Scientist: The target is an MBL fold metallo-hydrolase from Spirochaetota, possibly one domain of a larger protein, and the binder is a nanobody.

Target sequence: MLARPGAGCYNRPMIQSLSVGPIGANTYIVDQTDGPLLVFDPGAEANRILPLILTAIKRGHQDSVLLVCTHGHLDHTGGLPELTASLRDHGIKHQICVHADDVAYFGAESVRTNQRLFDSIQASAFFDRLQAVIPAPDLLLQHDSLLPGTDVRVLHTPGHSPGSCCFLIEHGRTLISGDTLFKGGRGRTDSFDASEDSLLRSIRERLCNLPESTRVLPGHGGETTIGKERRHYL

Starting nanobody: QVQLQESGGGLVQPGGSLRLSCAASGFDFSSYVMRWYRQAPGEEREFVAFIFWSGDIINYADSVKGRFTISRDNGKNTLYLQMNSLKPEDTAVYFCVADRMPRPASWGQGTQVTVSS

Modelled complex:
């Protein structure tokens, strides 16, 4: 396993975050040493996300971007229509990635599936203001696989949605947890395709055994660690 | 920690009105979606109304549209439900619910509304 080169100098690793949209979903831009630039959960406000991508590519010389969705809910995907159009206009190669079990939130079915989601949590008026057709995914993720061209491991953690995933970045030192695990809590499970039992099993079996010092960068709110959160699930 | 205290329930005749209040503390009220639910004896909890933190997105259950009005005062950390043209089928315990949407909701203790002649 190779360490990142140039600690404290030329090639320092960089994770940037911004809170986007009316629900405050976290977008993470992750600059790995080799391979594509990673953009997790481009949920809204493509006009704020794109400049960060362009700056990161200029610095890191990546020739492609992975747009990685932790799950298919609209607050984590809603920036994709404008962002992908903008990336195309800049000649930047990109692929949309999501787990197969959330594929219905994308493409031709995206409006219907998101409508059903927001109806199931009594928030349809909110959806009427945010609805968009979300582009179809380019890659379907699988548990325990790596994101293409990277050492980022995919953990399928269903419960908040059927296709929810977490991602181990920085050689396993940091977890992008989406809406599976938050600081001081976990994702809601009262939507039509959610399951509390699945969510708790996912956290216990796939997250709680990670090292205590593992950073958790969640889909909403502030960061935490596995050590701080796992006592609530053991 | 989220604390919610409902008030304003009571006995009222059909066609009457009540105004429910929910005093909130222990959290940043202006960053939360607020809801009213109700539960009649022997029944499951039923959605009544939803209001966004800005106050500009509102949703109602079909059974109460046109009769109930949800509102909030972010300066007083208080949620309201104005209930007009009350019917016997509106009889229930009414719950204030605080919701950050990605997280499980927090519930008040409830206030009883009884519509009876």
């Amino acid at each position: 396993m190779l360490a990142r080169p140039g600690a404290g100098c030329y090639n320092r690793p960089m994770i940037q975050s911004l809170s986007v949209g009316p629900i405050g979903a976290n977008t993470y831009i992750v600059d790995q040493t080799d391979g594509p630039l990673l953009v997790f959960d481009p949920g809204a406000e493509a006009n704020r996300i794109l400049p960060l991508i362009l700056t990161a590519i200029k610095r890191g010389h990546q020739d492609s971007v992975l747009l990685v969705c932790t799950h298919g809910h609209l607050d984590h995907t809603g920036g994709l229509p404008e962002l992908t159009a903008s990336l195309r206009d800049h000649g930047i190669k990109h692929q949309i990635c999501v787990h197969a079990d959330d594929v219905a939130y994308f493409g031709a079915e995206s409006v219907r599936t998101n409508q059903r989601l927001f109806d199931s949590i009594q928030a349809s008026a909110f959806f009427d203001r945010l609805q968009a057709v979300i582009p179809a995914p380019d890659l379907l993720l699988q548990h325990d696989s790596l994101l293409p061209g990277t050492d980022v491991r995919v953990l399928h953690t269903p419960g908040h949605s059927p296709g929810s995933c977490c991602f181990l970045i920085e050689h396993g030192r940091t977890l992008i947890s989406g809406d599976t695990l938050f600081k001081g809590g976990r994702g809601r499970t009262d939507s039509f395709d959610a399951s509390e039992d699945s969510l708790l099993r996912s956290i216990r079996e796939r997250l709680c055994n990670l090292p205590e010092s593992t950073r958790v960068l969640p889909g909403h709110g502030g960061e935490t660690t596995i050590g701080k959160e796992r006592r609530h699930y053991l | 920690q989220v604390q919610l205290q409902e008030s304003g329930g009571g006995l009222v005749q059909p066609g009457g009105s009540l105004r429910l209040s929910c005093a909130a503390s222990g959290f940043d009220f202006s960053s939360y979606v607020m809801r009213w639910y109700r539960q009649a004896p022997g029944e499951e909890r039923e959605f009544v109304a939803f209001i966004f933190w800005s106050g500009d997105i509102i949703n109602y259950a079909d059974s109460v549209k046109g009769r109930f009005t949800i509102s909030r005062d972010n300066g007083k950390n208080t949620l309201y439900l104005q209930m007009n043209s009350l019917k016997p089928e509106d009889t229930a315990v009414y719950f204030c619910v605080a919701d950050r949407m990605p997280r499980p909701a927090s519930w008040g203790q409830g206030t009883q509304v009884t519509v009876s002649s």

What is the site like?

Colleague: It combines a helical region, including target F118, F126 and R129, with loops bearing I23, F182, R188 and H220. Numbering runs sequentially along each chain, with no antibody scheme. All structures and outcomes here are computed, not measured.

Scientist: Does D to I at position 99 improve binding, or is it a liability?

Colleague: It's a predicted liability. The mutation removes a negative charge from CDR3, but neither version settles reliably on the target, so contacts can't explain it. The starting design remains the baseline.

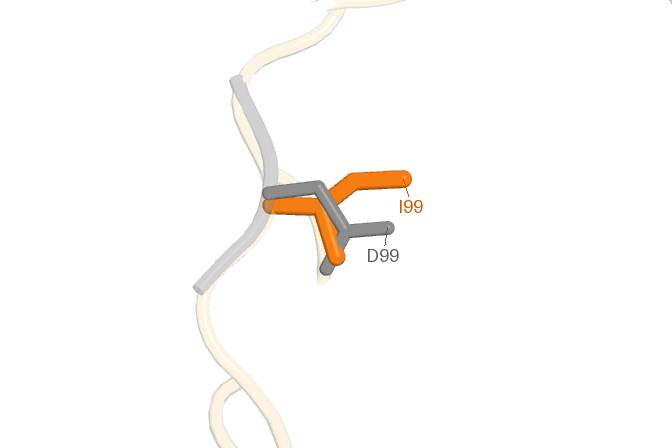
D to I at position 99, old binder overlaid on the new pose, with old side chains gray, new ones orange and target residues blue, though none is close enough to draw here. Here and below, any dashes link polar atoms that lie close in one sampled model; the text goes by what most predictions agree on, which may be fewer bonds.

Scientist: How should a candidate with R to E at position 35 and P to Q at position 102 rank?

Colleague: Below the baseline in predicted binding. It reverses a CDR1 charge and replaces a rigid CDR3 proline. The placement stays uncertain, and neither mutation can be singled out.

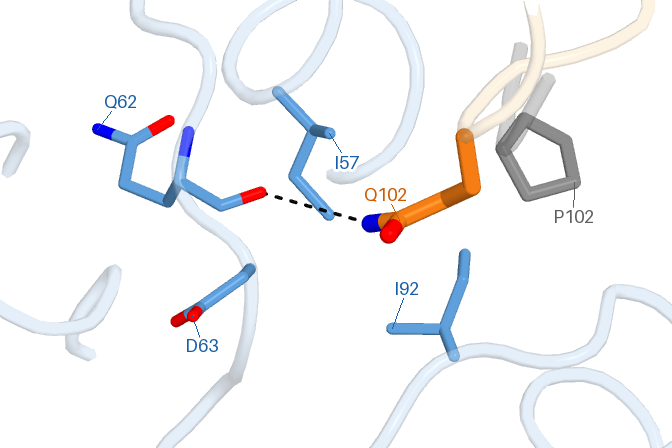
P to Q at position 102, old binder overlaid on the new pose, with target I57, Q62, D63 and I92.

Scientist: Does F to A at position 50 make this a weaker binder?

Colleague: Not weaker; far stronger in the prediction. The nanobody now takes a well-defined position, with this CDR2 alanine just grazing target Q122. Perhaps the bulky ring kept the surrounding residues from seating. This becomes the baseline.

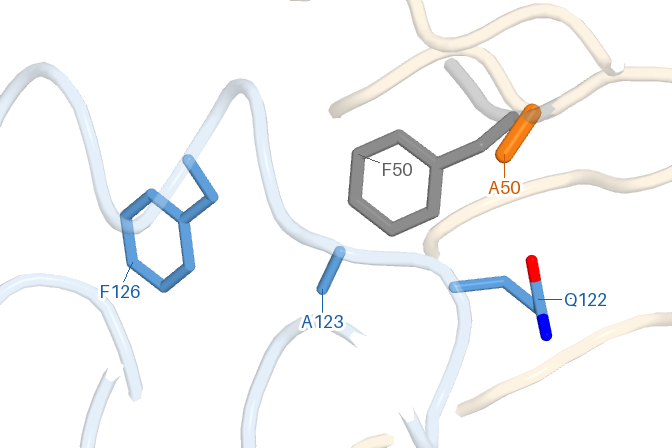
F to A at position 50, with target Q122, A123 and F126.

Scientist: I'm thinking about D to P at position 56 with I to R at position 58. Worth it?

Colleague: Probably not; binding is predicted to fall. In CDR2, D56 makes a salt bridge and a backbone hydrogen bond to target R129, and proline keeps neither. Position 58 only brushes target A125 either way, so I suspect the lost bonds, though the mutations come together.

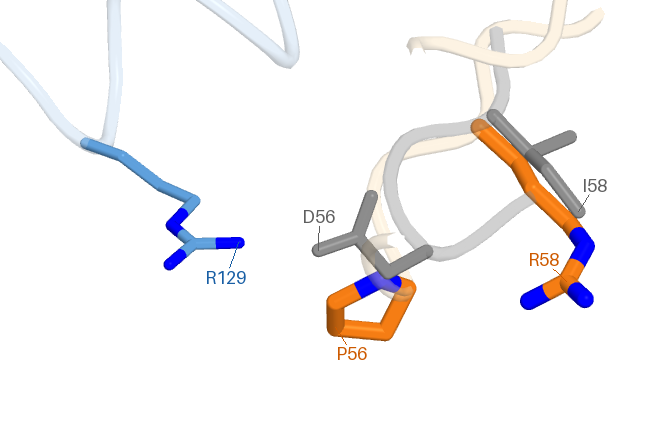
D to P at position 56 and I to R at position 58, with target R129.

Scientist: I only have budget for gains in binding. Does W to Y at position 53 qualify?

Colleague: It doesn't; modelled binding goes down. The CDR2 tryptophan rests against target P22 and F126, while tyrosine only skims P22 and I23. Binder N59 also loses its hydrogen bond to the target's A125 backbone. The smaller ring may cover this greasy patch less well.

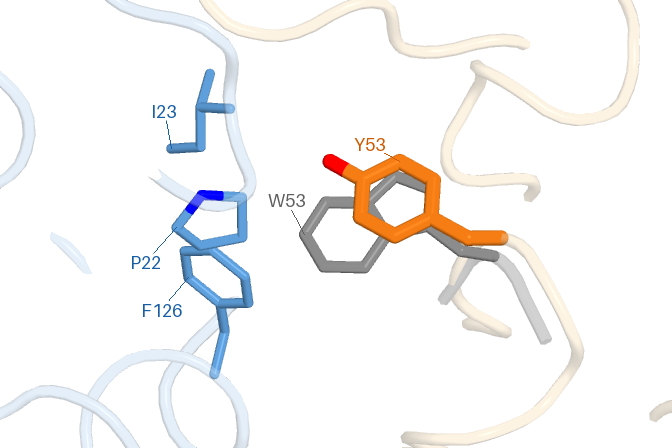
W to Y at position 53, with target P22, I23 and F126.

Scientist: Do R to L at position 35 and P to W at position 104 help or hurt?

Colleague: They're predicted to hurt badly. R35 hydrogen-bonds to the backbone of target I121 and Q122, and P104 in CDR3 lies against target G187 and R188. After the mutations, no dependable pose remains. Leucine's side chain can't make those bonds and tryptophan may crowd the loop; either could be responsible.

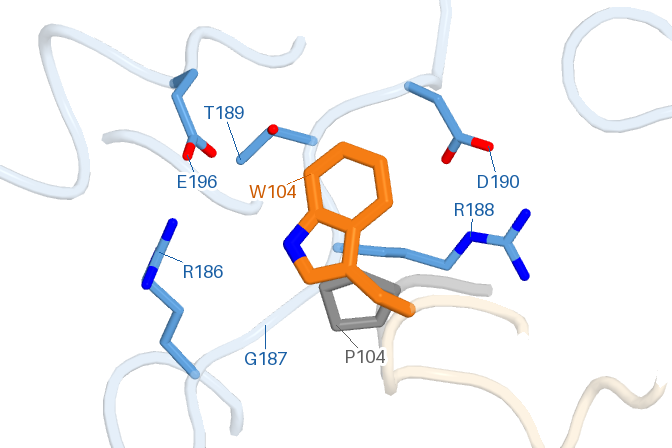
P to W at position 104, with target R186, G187, R188 and D190.

Scientist: Where does N to H at position 59 rank?

Colleague: Below the baseline, as computed. This CDR2 asparagine hydrogen-bonds to target S124 and the A125 backbone. Histidine makes only glancing contact with them and Q122, suggesting that the compact amide fits these partners better.

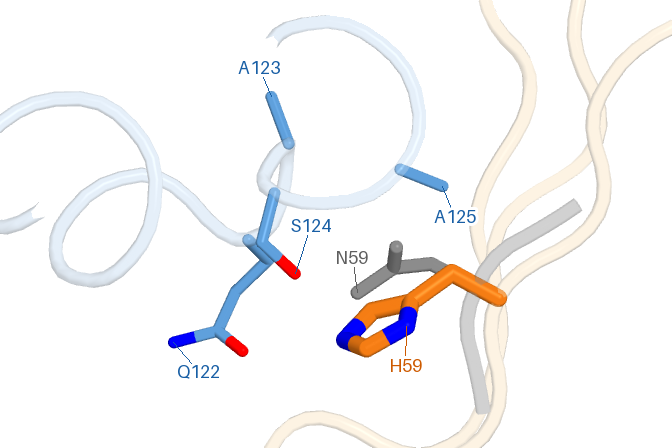
N to H at position 59, with target Q122, A123, S124 and A125.

Scientist: Would W to Y at position 53 together with P to R at position 102 weaken binding?

Colleague: Yes, considerably, in the prediction. Tyrosine keeps target F126 but loses P22. Arginine retains proline's packing against target F182 and H220 and its backbone bond with R188, and adds a hydrogen bond to the I23 backbone. Binder P104 loses target G187. Tyrosine alone costs less, so arginine probably adds to the damage, though its contacts don't show why.

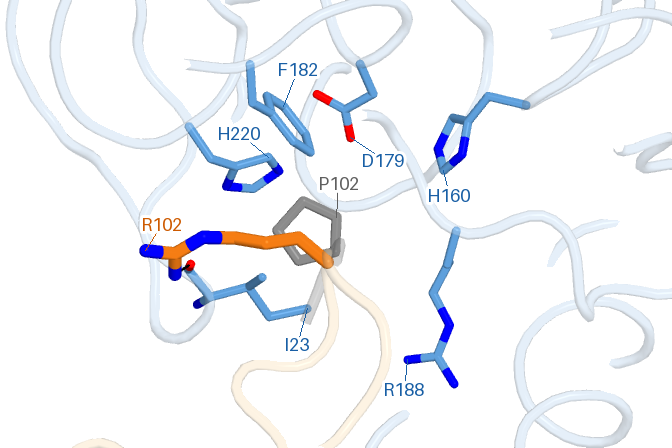
P to R at position 102, with target I23, F182, R188 and H220.

Scientist: Is D to F at position 56 with I to V at position 57 worth trying?

Colleague: Probably not; a large drop in binding is expected. Phenylalanine leans on target R129 but gives up the salt bridge and hydrogen bond. Next door, valine touches target A125, F126 and R129, as isoleucine does. The missing charge is a likely factor, but the shorter valine may contribute.

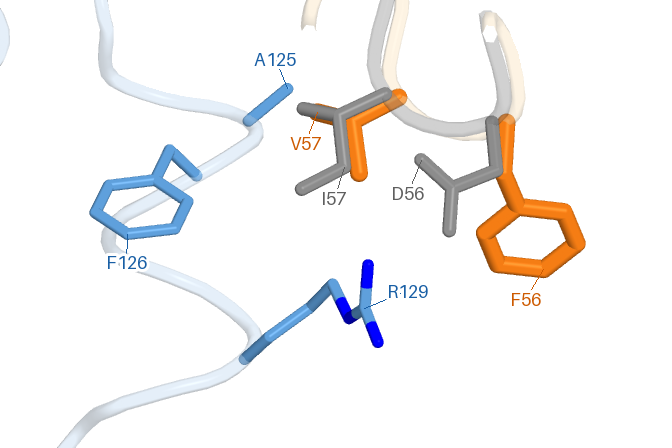
D to F at position 56 and I to V at position 57, with target A125, F126 and R129.

Scientist: Does D to Y at position 56, alone, earn a place in my budget?

Colleague: It doesn't; predicted binding declines. Tyrosine also replaces the bonds to target R129 with packing, and new contacts from binder W53 and N59 don't compensate. All three replacements lose the salt bridge, which suggests R129 prefers an acidic partner.

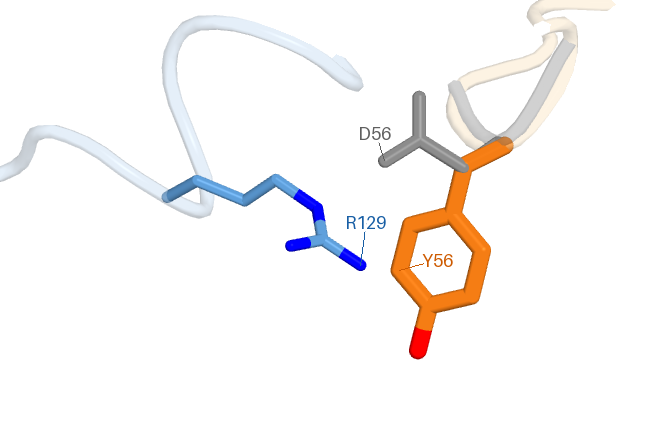
D to Y at position 56, with target R129.

Scientist: Is M to E at position 101 an improvement or a liability?

Colleague: A serious predicted liability. This CDR3 methionine sits against target I23, and with glutamate the pose becomes uncertain. A charge is probably costly in such a hydrophobic spot.

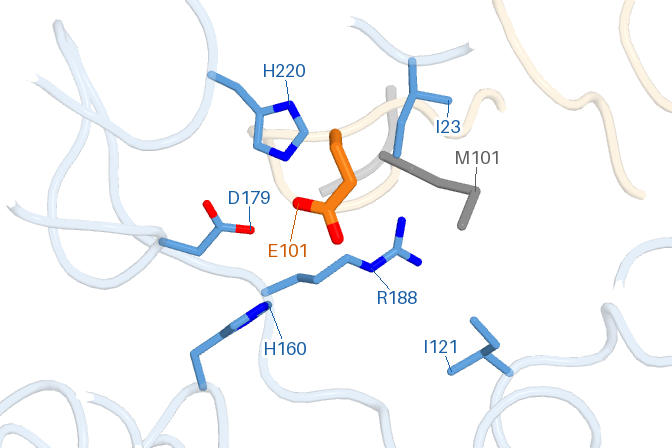
M to E at position 101, with target I23, I121, D179 and R188.

Scientist: How does P to H at position 102 compare with the baseline?

Colleague: It ranks above it in predicted binding. Histidine preserves the packing against target F182 and H220 and the backbone bond with R188. Binder W53 gains target I23 and N59 packs against A125, while P104 loses G187. Those shifts also occur in poorer candidates, so they don't explain the gain; the ring may simply suit its aromatic neighbours. This is the new baseline.

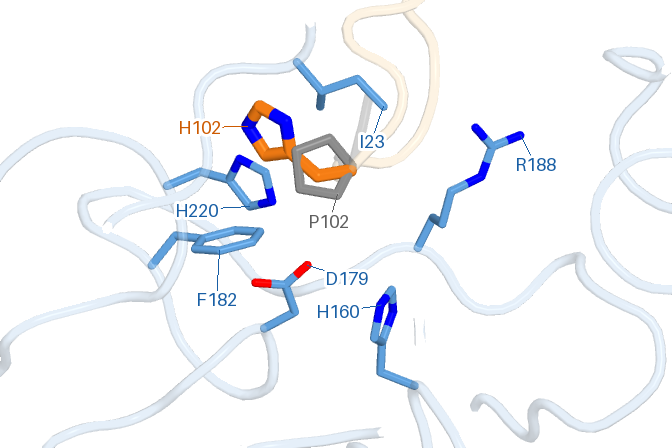
P to H at position 102, with target F182, R188 and H220.

Scientist: Do R to K at position 35 and D to E at position 99 make a weaker binder?

Colleague: Yes, a much weaker one is predicted, although both keep their charge. Lysine still bonds to the target's I121 backbone but loses arginine's bond and packing with Q122. Glutamate keeps aspartate's salt bridge with target R188 but comes near the like-charged D190. Binder N59 also loses its bond to target S124, amid other rearrangements. Shape and reach seem to matter, though the blame can't be divided.

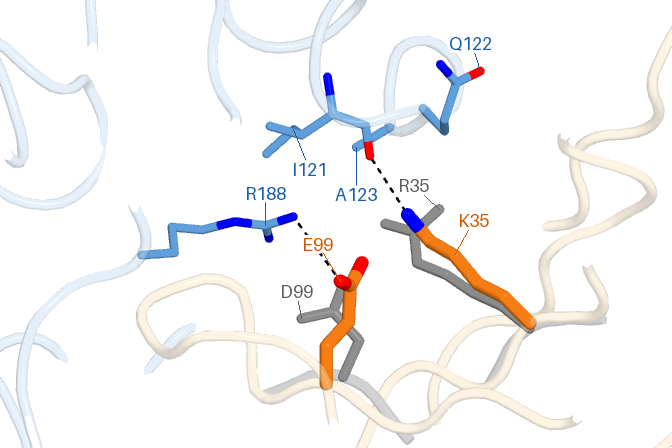
R to K at position 35 and D to E at position 99, with target I121, Q122, A123 and R188.

Scientist: What about R to P at position 100 with M to W at position 101? Worth it?

Colleague: Probably, yes; a gain in binding is predicted. Proline gives up arginine's hydrogen bond to the target's I23 backbone and makes no lasting contact. Tryptophan keeps methionine's contact with I23 and backbone bond to R188, and spreads across target F118, I121, A123 and F126. Binder R35 and W53 each lose some packing. Filling that hydrophobic patch plausibly helps, but proline might also stiffen CDR3, so neither gets sole credit. Both carry forward.

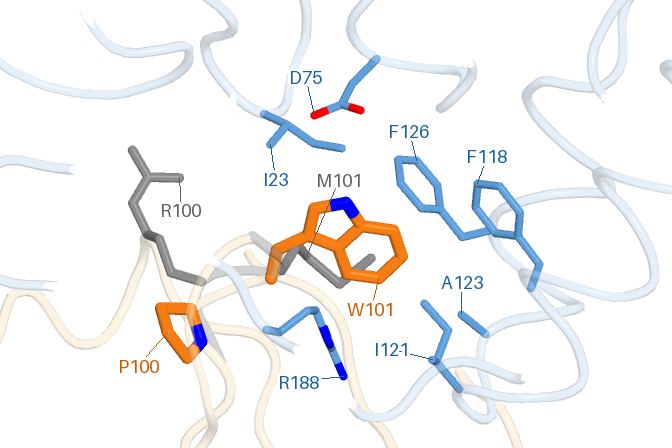
R to P at position 100 and M to W at position 101, with target I23, F118, I121, A123 and F126.

Scientist: Which design comes out best overall?

Colleague: That candidate, carrying A50, P100, W101 and H102. It has a confidently modelled interface and is predicted to bind far better than the start.

Final nanobody: QVQLQESGGGLVQPGGSLRLSCAASGFDFSSYVMRWYRQAPGEEREFVAAIFWSGDIINYADSVKGRFTISRDNGKNTLYLQMNSLKPEDTAVYFCVADPWHRPASWGQGTQVTVSS

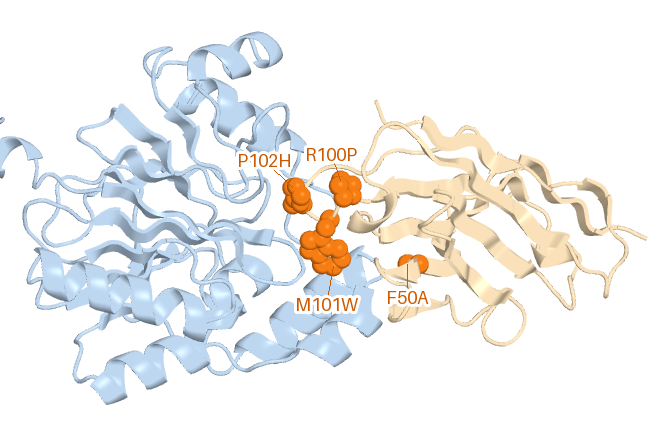
The final complex, target pale blue and binder pale orange, with side chains that differ from the start as orange spheres.

Scientist: So what does this target want from a binder?

Colleague: The predictions favor a small residue at binder position 50 and broad hydrophobic cover of the target's I23 and F126 region, supplied by W53 and W101 alongside F52 and I57. They favor histidine at 102, against target F182 and H220. Around these, they favor keeping short acids at 56 and 99 for target R129 and R188, arginine at 35 for the I121 and Q122 backbone, and asparagine at 59 for S124 and A125. They argue against phenylalanine at 50, tyrosine at 53, an acid at 101 and losing the charge at 56, and, less certainly because those mutations come in pairs, against arginine at 102 and bulk at 104.